A protein surface that mixes exposed backbone, charged side chains and hydrophobic patches poses a problem of matching: a binder must cover it while compensating each polar group for the water it displaces. Here that surface was a set of helices and loops on methylated-DNA--[protein]-cysteine S-methyltransferase, a DNA repair protein from Pseudomonadota. All structures and binding effects described here came from computation rather than experiment.

The target sequence was: MDYQAKLSAPFGILGIRCEDDALTGIDFLPLTHSAERASGPFAQTVCEQLARYFDKPDAQFSLALKYPATAYRQRVWQAISAIPCGQTRSYGELARQLNSGAQAVGQACGANPIPIIIPCHRVVGRAGLGGFMNSTGATTLDIKRWLLAHEGITG

The starting design was an 87-residue minibinder: MLSEKEIRDIVDFSFEDLFFYYYTMGDSELLDEAYREAMNRLKGLDLEEALKIAEKIHNEKVDKIPDEEIREYLKKVVREVVEEIRQ

Predicted structure:
């Protein structure tokens, strides 16, 4: 595990992975981790853009990304990246757009190596957050709720 | 007799919120098993029997979810979806 930065976020610590001036991954780290300064100028730029997003949800990202992906996964992640801040799509809606199945879209969403930047938190169930709004549960669901609320989506 | 596409649509619509739960929670293997089971078992059934079996498989996976409020929600949603498809 080799992070080029650990950024404090409102919901926890983000592990930032960079390679060759490109962002390769973001991990949601346990609160036992501490923030760590960026190890170079590109990682610092990633942290600055994320910090701007945490301040203003419609802040734009301009970052080179690098990750291994099948052609199908690239199509899914590109479609997700096109979802504007303040909007959501269901798995079924994306599946129809991609001439695919909701299960396959869900698998691709779960494999997203760069959450927040590739905004998989904007992909939700048929009725949005629905009955999950009040669930006490996994840290992942809490982060998804926080990101959506930050973007103005409450239900 | 249902086509493969019709079976896939039934399962995709019925399981959509279950997809959301398990892909958010990171435990997609259980869901992938349920999906394969449904795709296999709905072959050769008429619509009414297919809907019954899809809901049954869905609810068997829901029963493994620790949170009672989420379990009740998911069971309510799949029943609503099944009724919509039946029309």
């Amino acid at each position: 595990m080799d992070y080029q930065a650990k950024l404090s976020a409102p919901f926890g610590i983000l592990g930032i992975r960079c390679e060759d001036d490109a962002l390769t991954g973001i991990d949601f780290l346990p609160l036992t981790h501490s923030a760590e300064r960026a190890s170079g100028p590109f990682a610092q730029t990633v942290c600055e853009q994320l910090a701007r997003y945490f301040d203003k949800p419609d802040a734009q990202f301009s970052l080179a990304l690098k990750y291994p992906a099948t052609a199908y996964r690239q199509r899914v992640w590109q479609a997700i990246s096109a979802i504007p801040c303040g909007q959501t799509r269901s798995y079924g809606e994306l599946a129809r757009q991609l001439n695919s199945g909701a299960q396959a879209v869900g698998q691709a969403c779960g494999a997203n190596p760069i959450p927040i930047i590739i905004p998989c938190h904007r992909v939700v169930g048929r009725a949005g957050l629905g009955g999950f709004m009040n669930s006490t549960g996994a840290t992942t669901l809490d982060i998804k709720r926080w990101l959506l609320a930050h973007e103005g989506i409450t239900g | 007799m249902l086509s493969e596409k019709e079976i896939r649509d039934i399962v995709d619509f019925s399981f959509e919120d279950l997809f959301f739960y398990y892909y958010t929670m990171g435990d997609s293997e259980l869901l992938d098993e349920a999906y394969r089971e449904a795709m296999n078992r709905l072959k050769g059934l008429d619509l009414e029997e297919a809907l019954k079996i899809a809901e049954k498989i869905h609810n068997e996976k829901v029963d493994k979810i620790p949170d009672e409020e989420i379990r009740e929600y998911l069971k309510k949603v799949v029943r609503e979806v099944v009724e919509e498809i039946r029309q």

The binder's first helix supplied most of the interface, with support from its second and fourth. Each candidate was made from the parent, meaning the best design up to that point.

The first candidate combined F20D and D32N, and predicted binding was greatly reduced. In the parent, F20 lay on the first helix among target residues Y91, V124, G125, L129, F132 and K144, while D32 on the second hydrogen-bonded to the target's Q103 and Q107. The candidate could not be placed reliably, and the effects of removing a ring and neutralizing a carboxylate could not be separated.

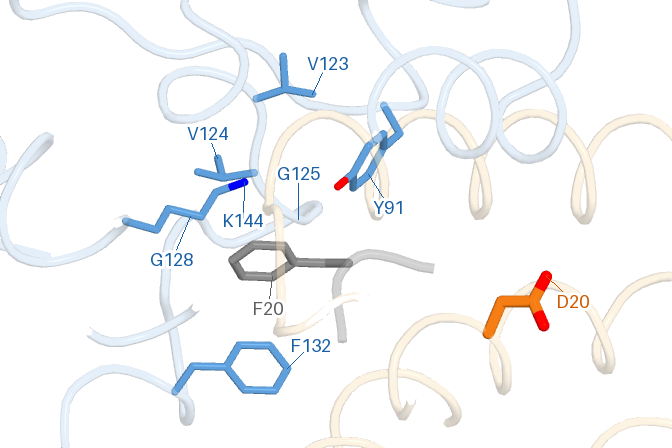
F20D laid onto the parent's pose near target Y91, F132 and K144, with the old side chain gray, the new one orange and target residues blue. In every panel, a dashed line is a polar contact in that particular model; only those that persist from model to model count as bonds in the text.

With E16D and Y23G, both in the first helix, the modelled interaction got weaker. E16 had hydrogen-bonded to target S90 and the G92 backbone, and Y23 had bonded to target Q103 while covering G106 and Q107. No dependable complex emerged. Aspartate has less reach than glutamate, and glycine both removes the ring and loosens a helix, so either mutation could have contributed.

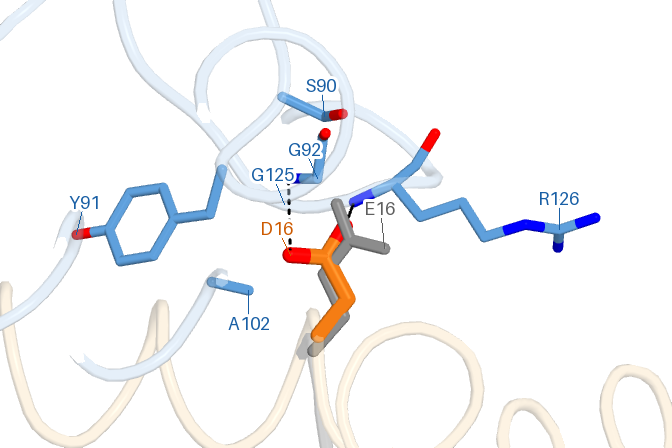
E16D beside target S90, G92 and R126.

The pair D17F and F20M left the binder far less likely to bind, by the model. D17, on the first helix, had accepted a hydrogen bond from the backbone of target R126, which a phenyl ring cannot do, and methionine replaced the rigid F20 ring with a flexible chain. Without a reliable bound structure, both explanations remained tentative.

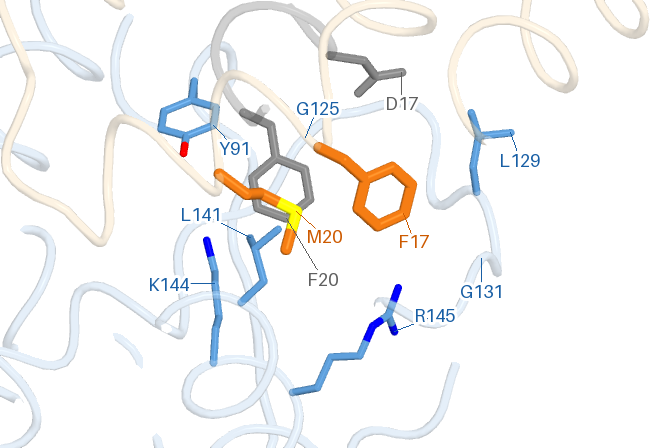
F20M and D17F with target Y91, G125, L129 and K144.

Predicted binding was essentially unchanged by Y21I and V81D. Y21 had rested against target F132, whereas isoleucine only grazed F132 and L141. On the fourth helix, D81 turned a simple contact with target R126 into a salt bridge. Polar gains may have offset lost packing, and neither mutation was kept.

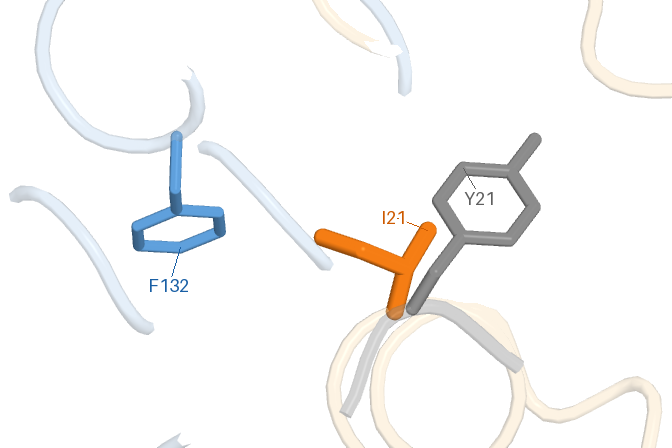
Y21I next to target F132.

When M25Y was paired with E69S, predicted affinity decreased. M25 on the first helix had touched target A138, while E69 on the fourth only brushed target N134. The bulkier tyrosine may have fitted poorly, but the candidate's position was too uncertain to show this.

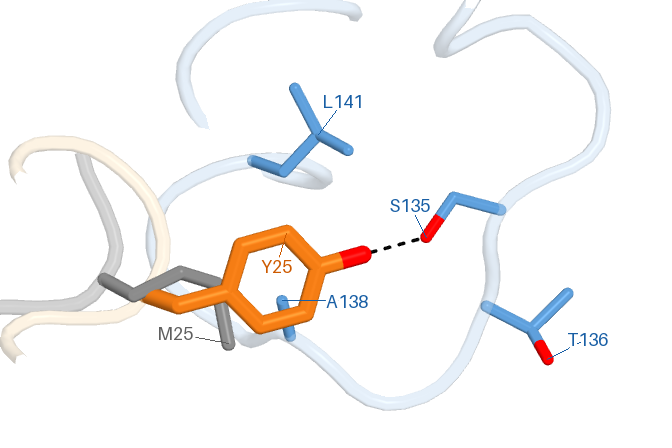
M25Y near target S135, A138 and L141.

The next candidate carried F20D and M25L, and its predicted affinity increased greatly. D20 stayed against target Y91, V124 and G125, but added hydrogen bonds to Y91 and the G125 backbone and a salt bridge to K144. A pocket that had housed a phenyl ring thus offered polar partners that the ring could not satisfy. L25 leaned on target L141 instead of A138, and the binder's D17 gained a bond to the target's A127 backbone, although contacts with target S135 were lost.

This candidate became the parent. Since F20D had also appeared in the first candidate, its company evidently mattered: D32N may have been costly, M25L helpful, or both.

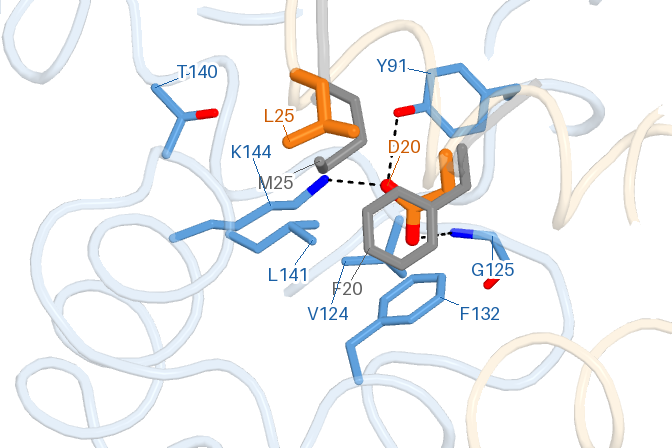
F20D and M25L among target Y91, G125, L141 and K144.

On this parent, D17N with Y35N made the modelled interaction much weaker. The contacts did not explain why. N17 kept the backbone bonds to target R126 and A127 and added one to G128, and N35, on the second helix, still touched target Q103. Loss of the negative charge or of the tyrosine's bulk may have mattered.

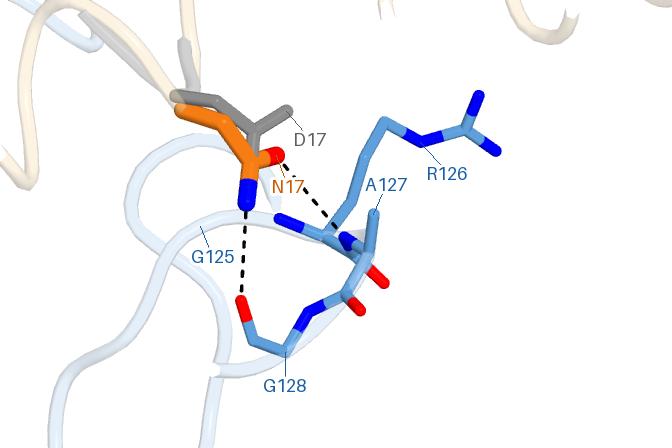
D17N along the target loop from G125 to G128.

Introducing D17I and D20N sharply reduced predicted binding. The two aspartates had engaged the target backbone from G125 to A127, with D20 also paired to target K144. The model gave no trustworthy arrangement, but isoleucine has no side-chain acceptor and asparagine cannot form a salt bridge, so weaker polar anchoring was a plausible cause.

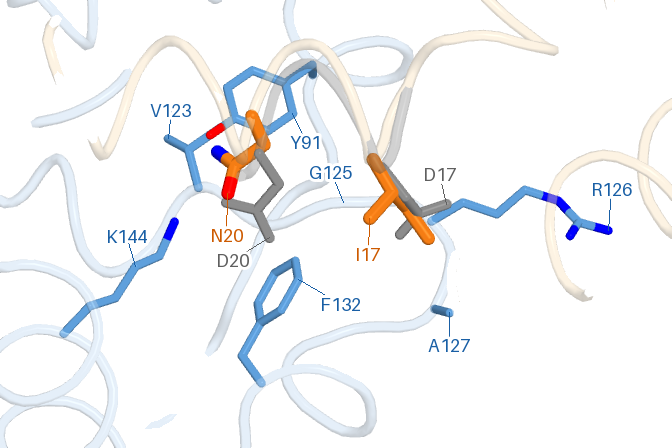
D20N and D17I laid onto the parent's pose near target Y91, R126, A127 and K144.

A candidate bearing Y23H and I70Y was much less likely to bind, by the model. H23 remained over target G106 and Q107, trading the bond to Q103 for backbone bonds to G106 and G110. On the fourth helix, I70 had sat against target F132, whereas Y70 merely skimmed target L129. The new hydrogen bonds apparently did not repay what was given up.

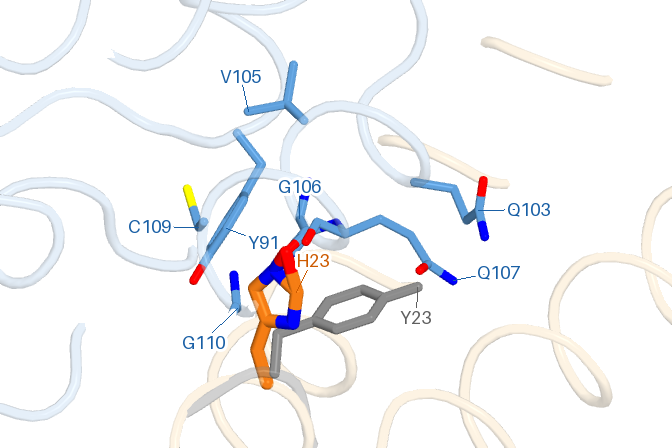
Y23H facing target Q103, G106, Q107 and G110.

Predicted affinity fell steeply with E16K and V81M. E16 had bonded to target S90 and the backbone of Y91 and G92, while V81 scarcely reached target R126. No bound geometry could be assigned with confidence. The charge reversal seemed the likelier cause, since lysine cannot accept hydrogen bonds from backbone amides and would sit near the target's arginine.

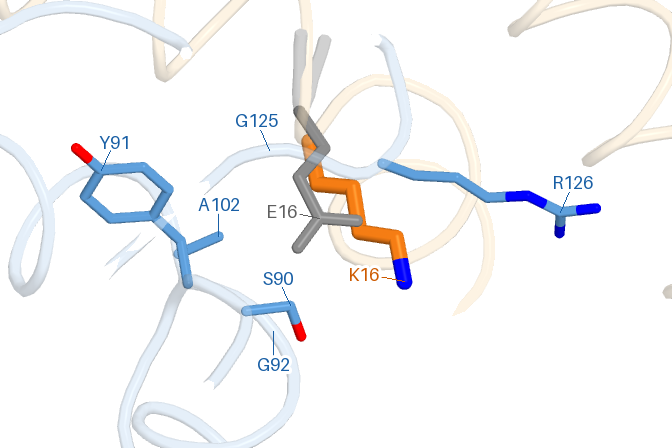
E16K beside target S90, Y91, G92 and R126.

Y23L together with Y73N weakened the modelled interaction considerably. Y23 had covered the target helix at G106 and Q107, and Y73, on the binder's fourth helix, had lain against target G131. Glycine leaves backbone exposed for a flat ring to cover, which may explain the loss, although the new contacts could not be established.

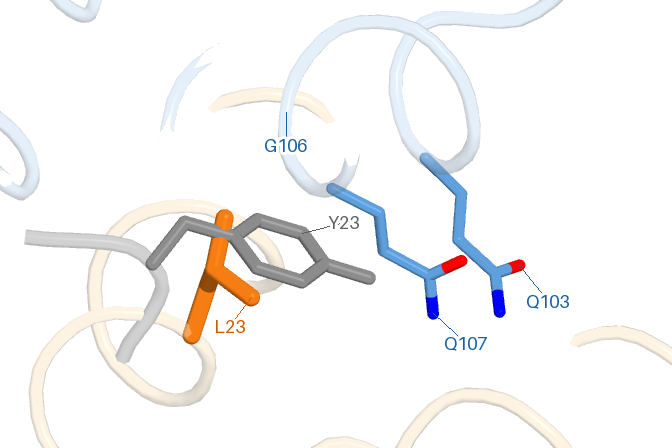
Y23L opposite target Q103, G106 and Q107.

After Y21M and L25S, predicted binding was much reduced. Both original side chains had met target L141, and Y21 also reached F132. The candidate had no well-defined placement, but a small polar serine would be expected to cover this hydrophobic patch poorly, and methionine might not substitute for the ring.

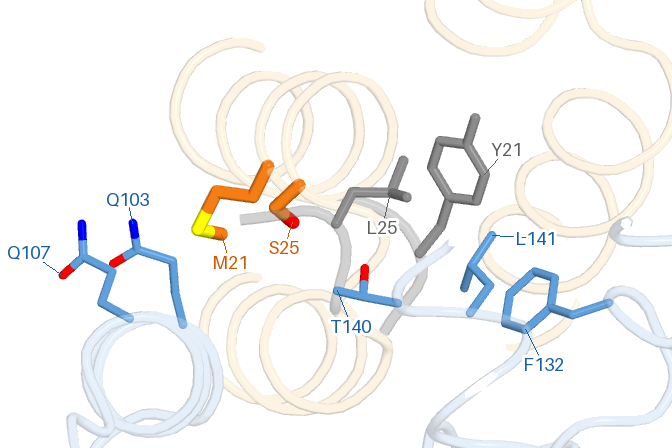
L25S and Y21M laid onto the parent's pose near target F132, T140 and L141.

Combining D17Y with Y73N brought a large decrease in predicted affinity. Y17 hydrogen-bonded to target R126 but lacked the aspartate's backbone bonds to R126 and A127, while N73 bonded to the backbone of target G131 where the ring had rested. The binder's D20 also lost close packing with target Y91 and G125, suggesting that the disturbance spread to the neighbouring pocket.

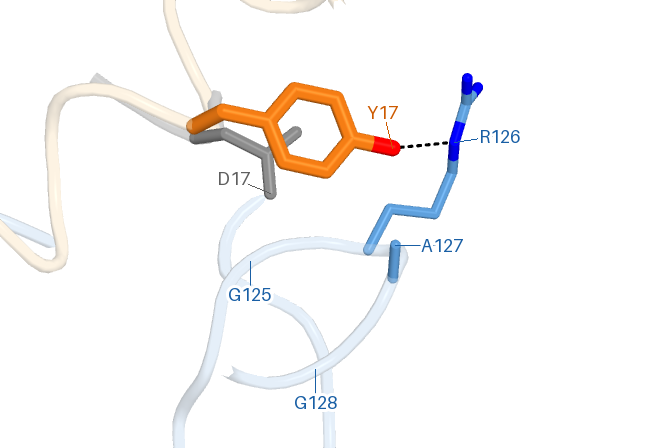
D17Y at the target loop containing R126 and A127.

The mutations E16D and T24N made binding far less likely in the model. D16 preserved the glutamate's hydrogen bonds but no longer packed against target Y91. T24, on the first helix, had bonded to target K144 and, through its own backbone, to T140; N24 made neither bond. New contacts from binder R8 to target N99 and S100 apparently did not compensate.

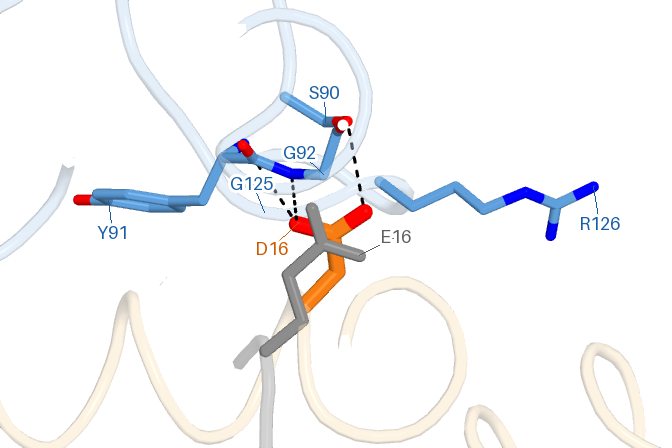
E16D with target S90, Y91, G92 and R126.

With F19M and E69D, the modelled interaction stayed about as strong. M19, on the first helix, retained the ring's contacts with target A102 and Q103 and added Y91. D69 lost the glutamate's bond to target N134, and the bond from binder Y23 to target Q103 also disappeared, suggesting that neither was essential. The parent was retained.

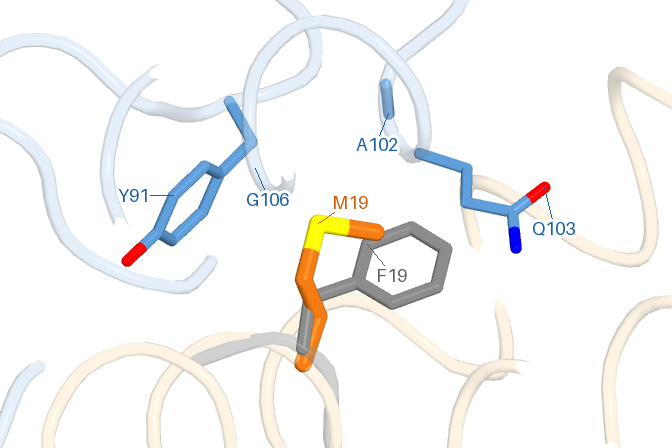
F19M against target Y91, A102 and Q103.

For F19I with Y21S, predicted binding was greatly reduced. I19 touched target Y91 and A102 but left Q103, and S21 kept only a glancing contact with target F132 and none with L141. The binder's T24 also disengaged from target K144. Uncovering the hydrophobic patch was a plausible cost, though the branched isoleucine may have contributed.

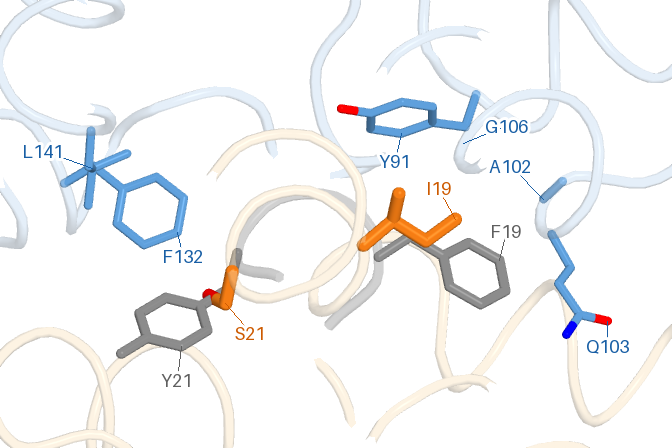
F19I and Y21S with target Y91, A102, F132 and L141.

Another candidate joined E4D and F13D, and predicted binding was improved. Neither position, both early in the first helix, made a lasting target contact before or after, so contacts did not explain the gain. An added negative charge might have complemented the target's R126 from a distance, or removing an exposed ring might have suited the helix. Both mutations were carried forward.

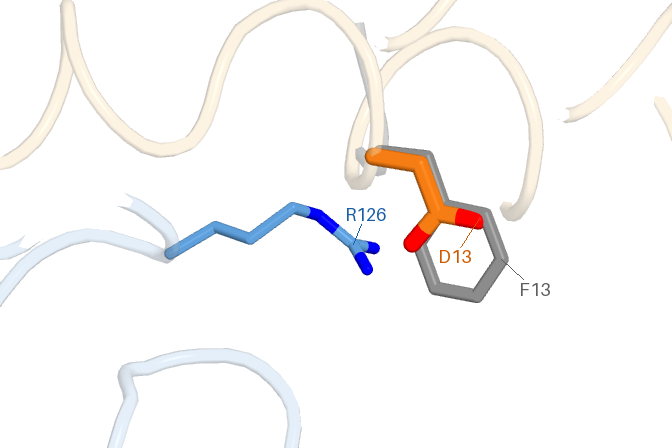
F13D shown with target R126.

Applied to that parent, Y21M and Y23L made the modelled interaction much weaker. The tyrosines had covered separate target patches, Y21 at F132 and L141 and Y23 at G106 and Q107. No reliable complex was obtained. Each mutation had accompanied a large loss before, consistent with a preference for rings, though neither was tested alone.

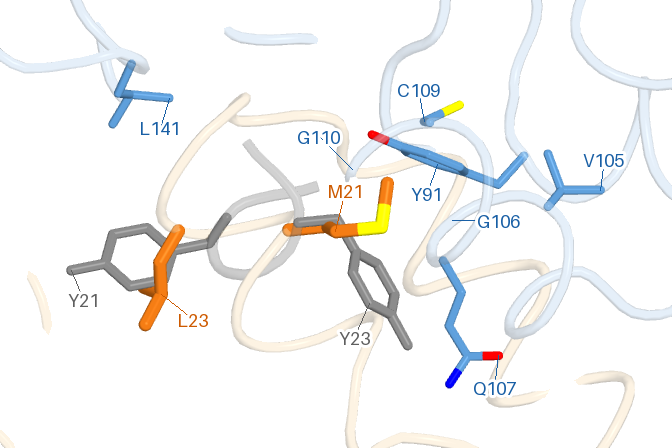
Y23L and Y21M laid onto the parent's pose near target G106, Q107 and L141.

The best design overall carried E4D, F13D, F20D and M25L. It had a confidently modelled interface and was predicted to be far more likely to bind than the start.

Its sequence was: MLSDKEIRDIVDDSFEDLFDYYYTLGDSELLDEAYREAMNRLKGLDLEEALKIAEKIHNEKVDKIPDEEIREYLKKVVREVVEEIRQ

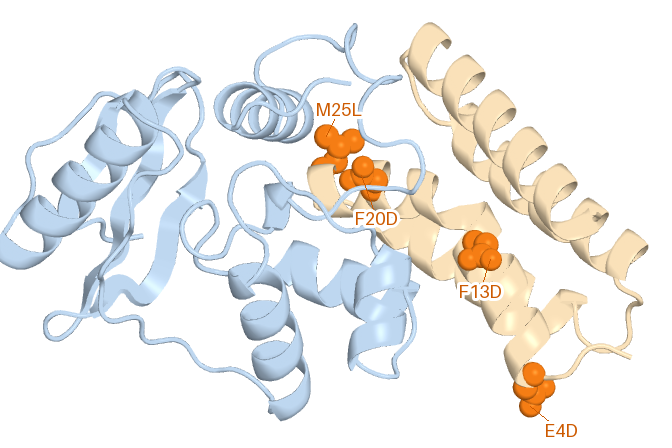
The whole final complex, with the target pale blue, the binder pale orange and the side chains changed from the start as orange spheres.

The predictions favored a first helix that presented carboxylates to the target's hydrogen-bond donors. The binder's E16 met target S90 and the Y91 and G92 backbone, D17 met the R126 and A127 backbone, and D20 joined target Y91, G125 and K144. Every candidate that shortened, neutralized or reversed one of these acids fared worse, even when its hydrogen bonds survived.

Around this polar core, the model favored hydrophobic cover: binder Y21 and L25 over the target's F132 and L141 patch, and Y23 over target G106 and Q107. Binder T24 supplied a compact polar link to target T140 and K144. Further out, binder D32 and Y35 met target Q103, while I70, Y73 and L74 gathered around target F132.

Methionine at binder position 19 and aspartate at 69 were tolerated together, as was isoleucine at 21 alongside V81D in the starting design. Because mutations always came in pairs, preferences at single positions remained inferences. On balance, the predictions argued against disturbing the acidic core, putting serine over the hydrophobic patch, or giving up tyrosine packing merely to gain a hydrogen bond.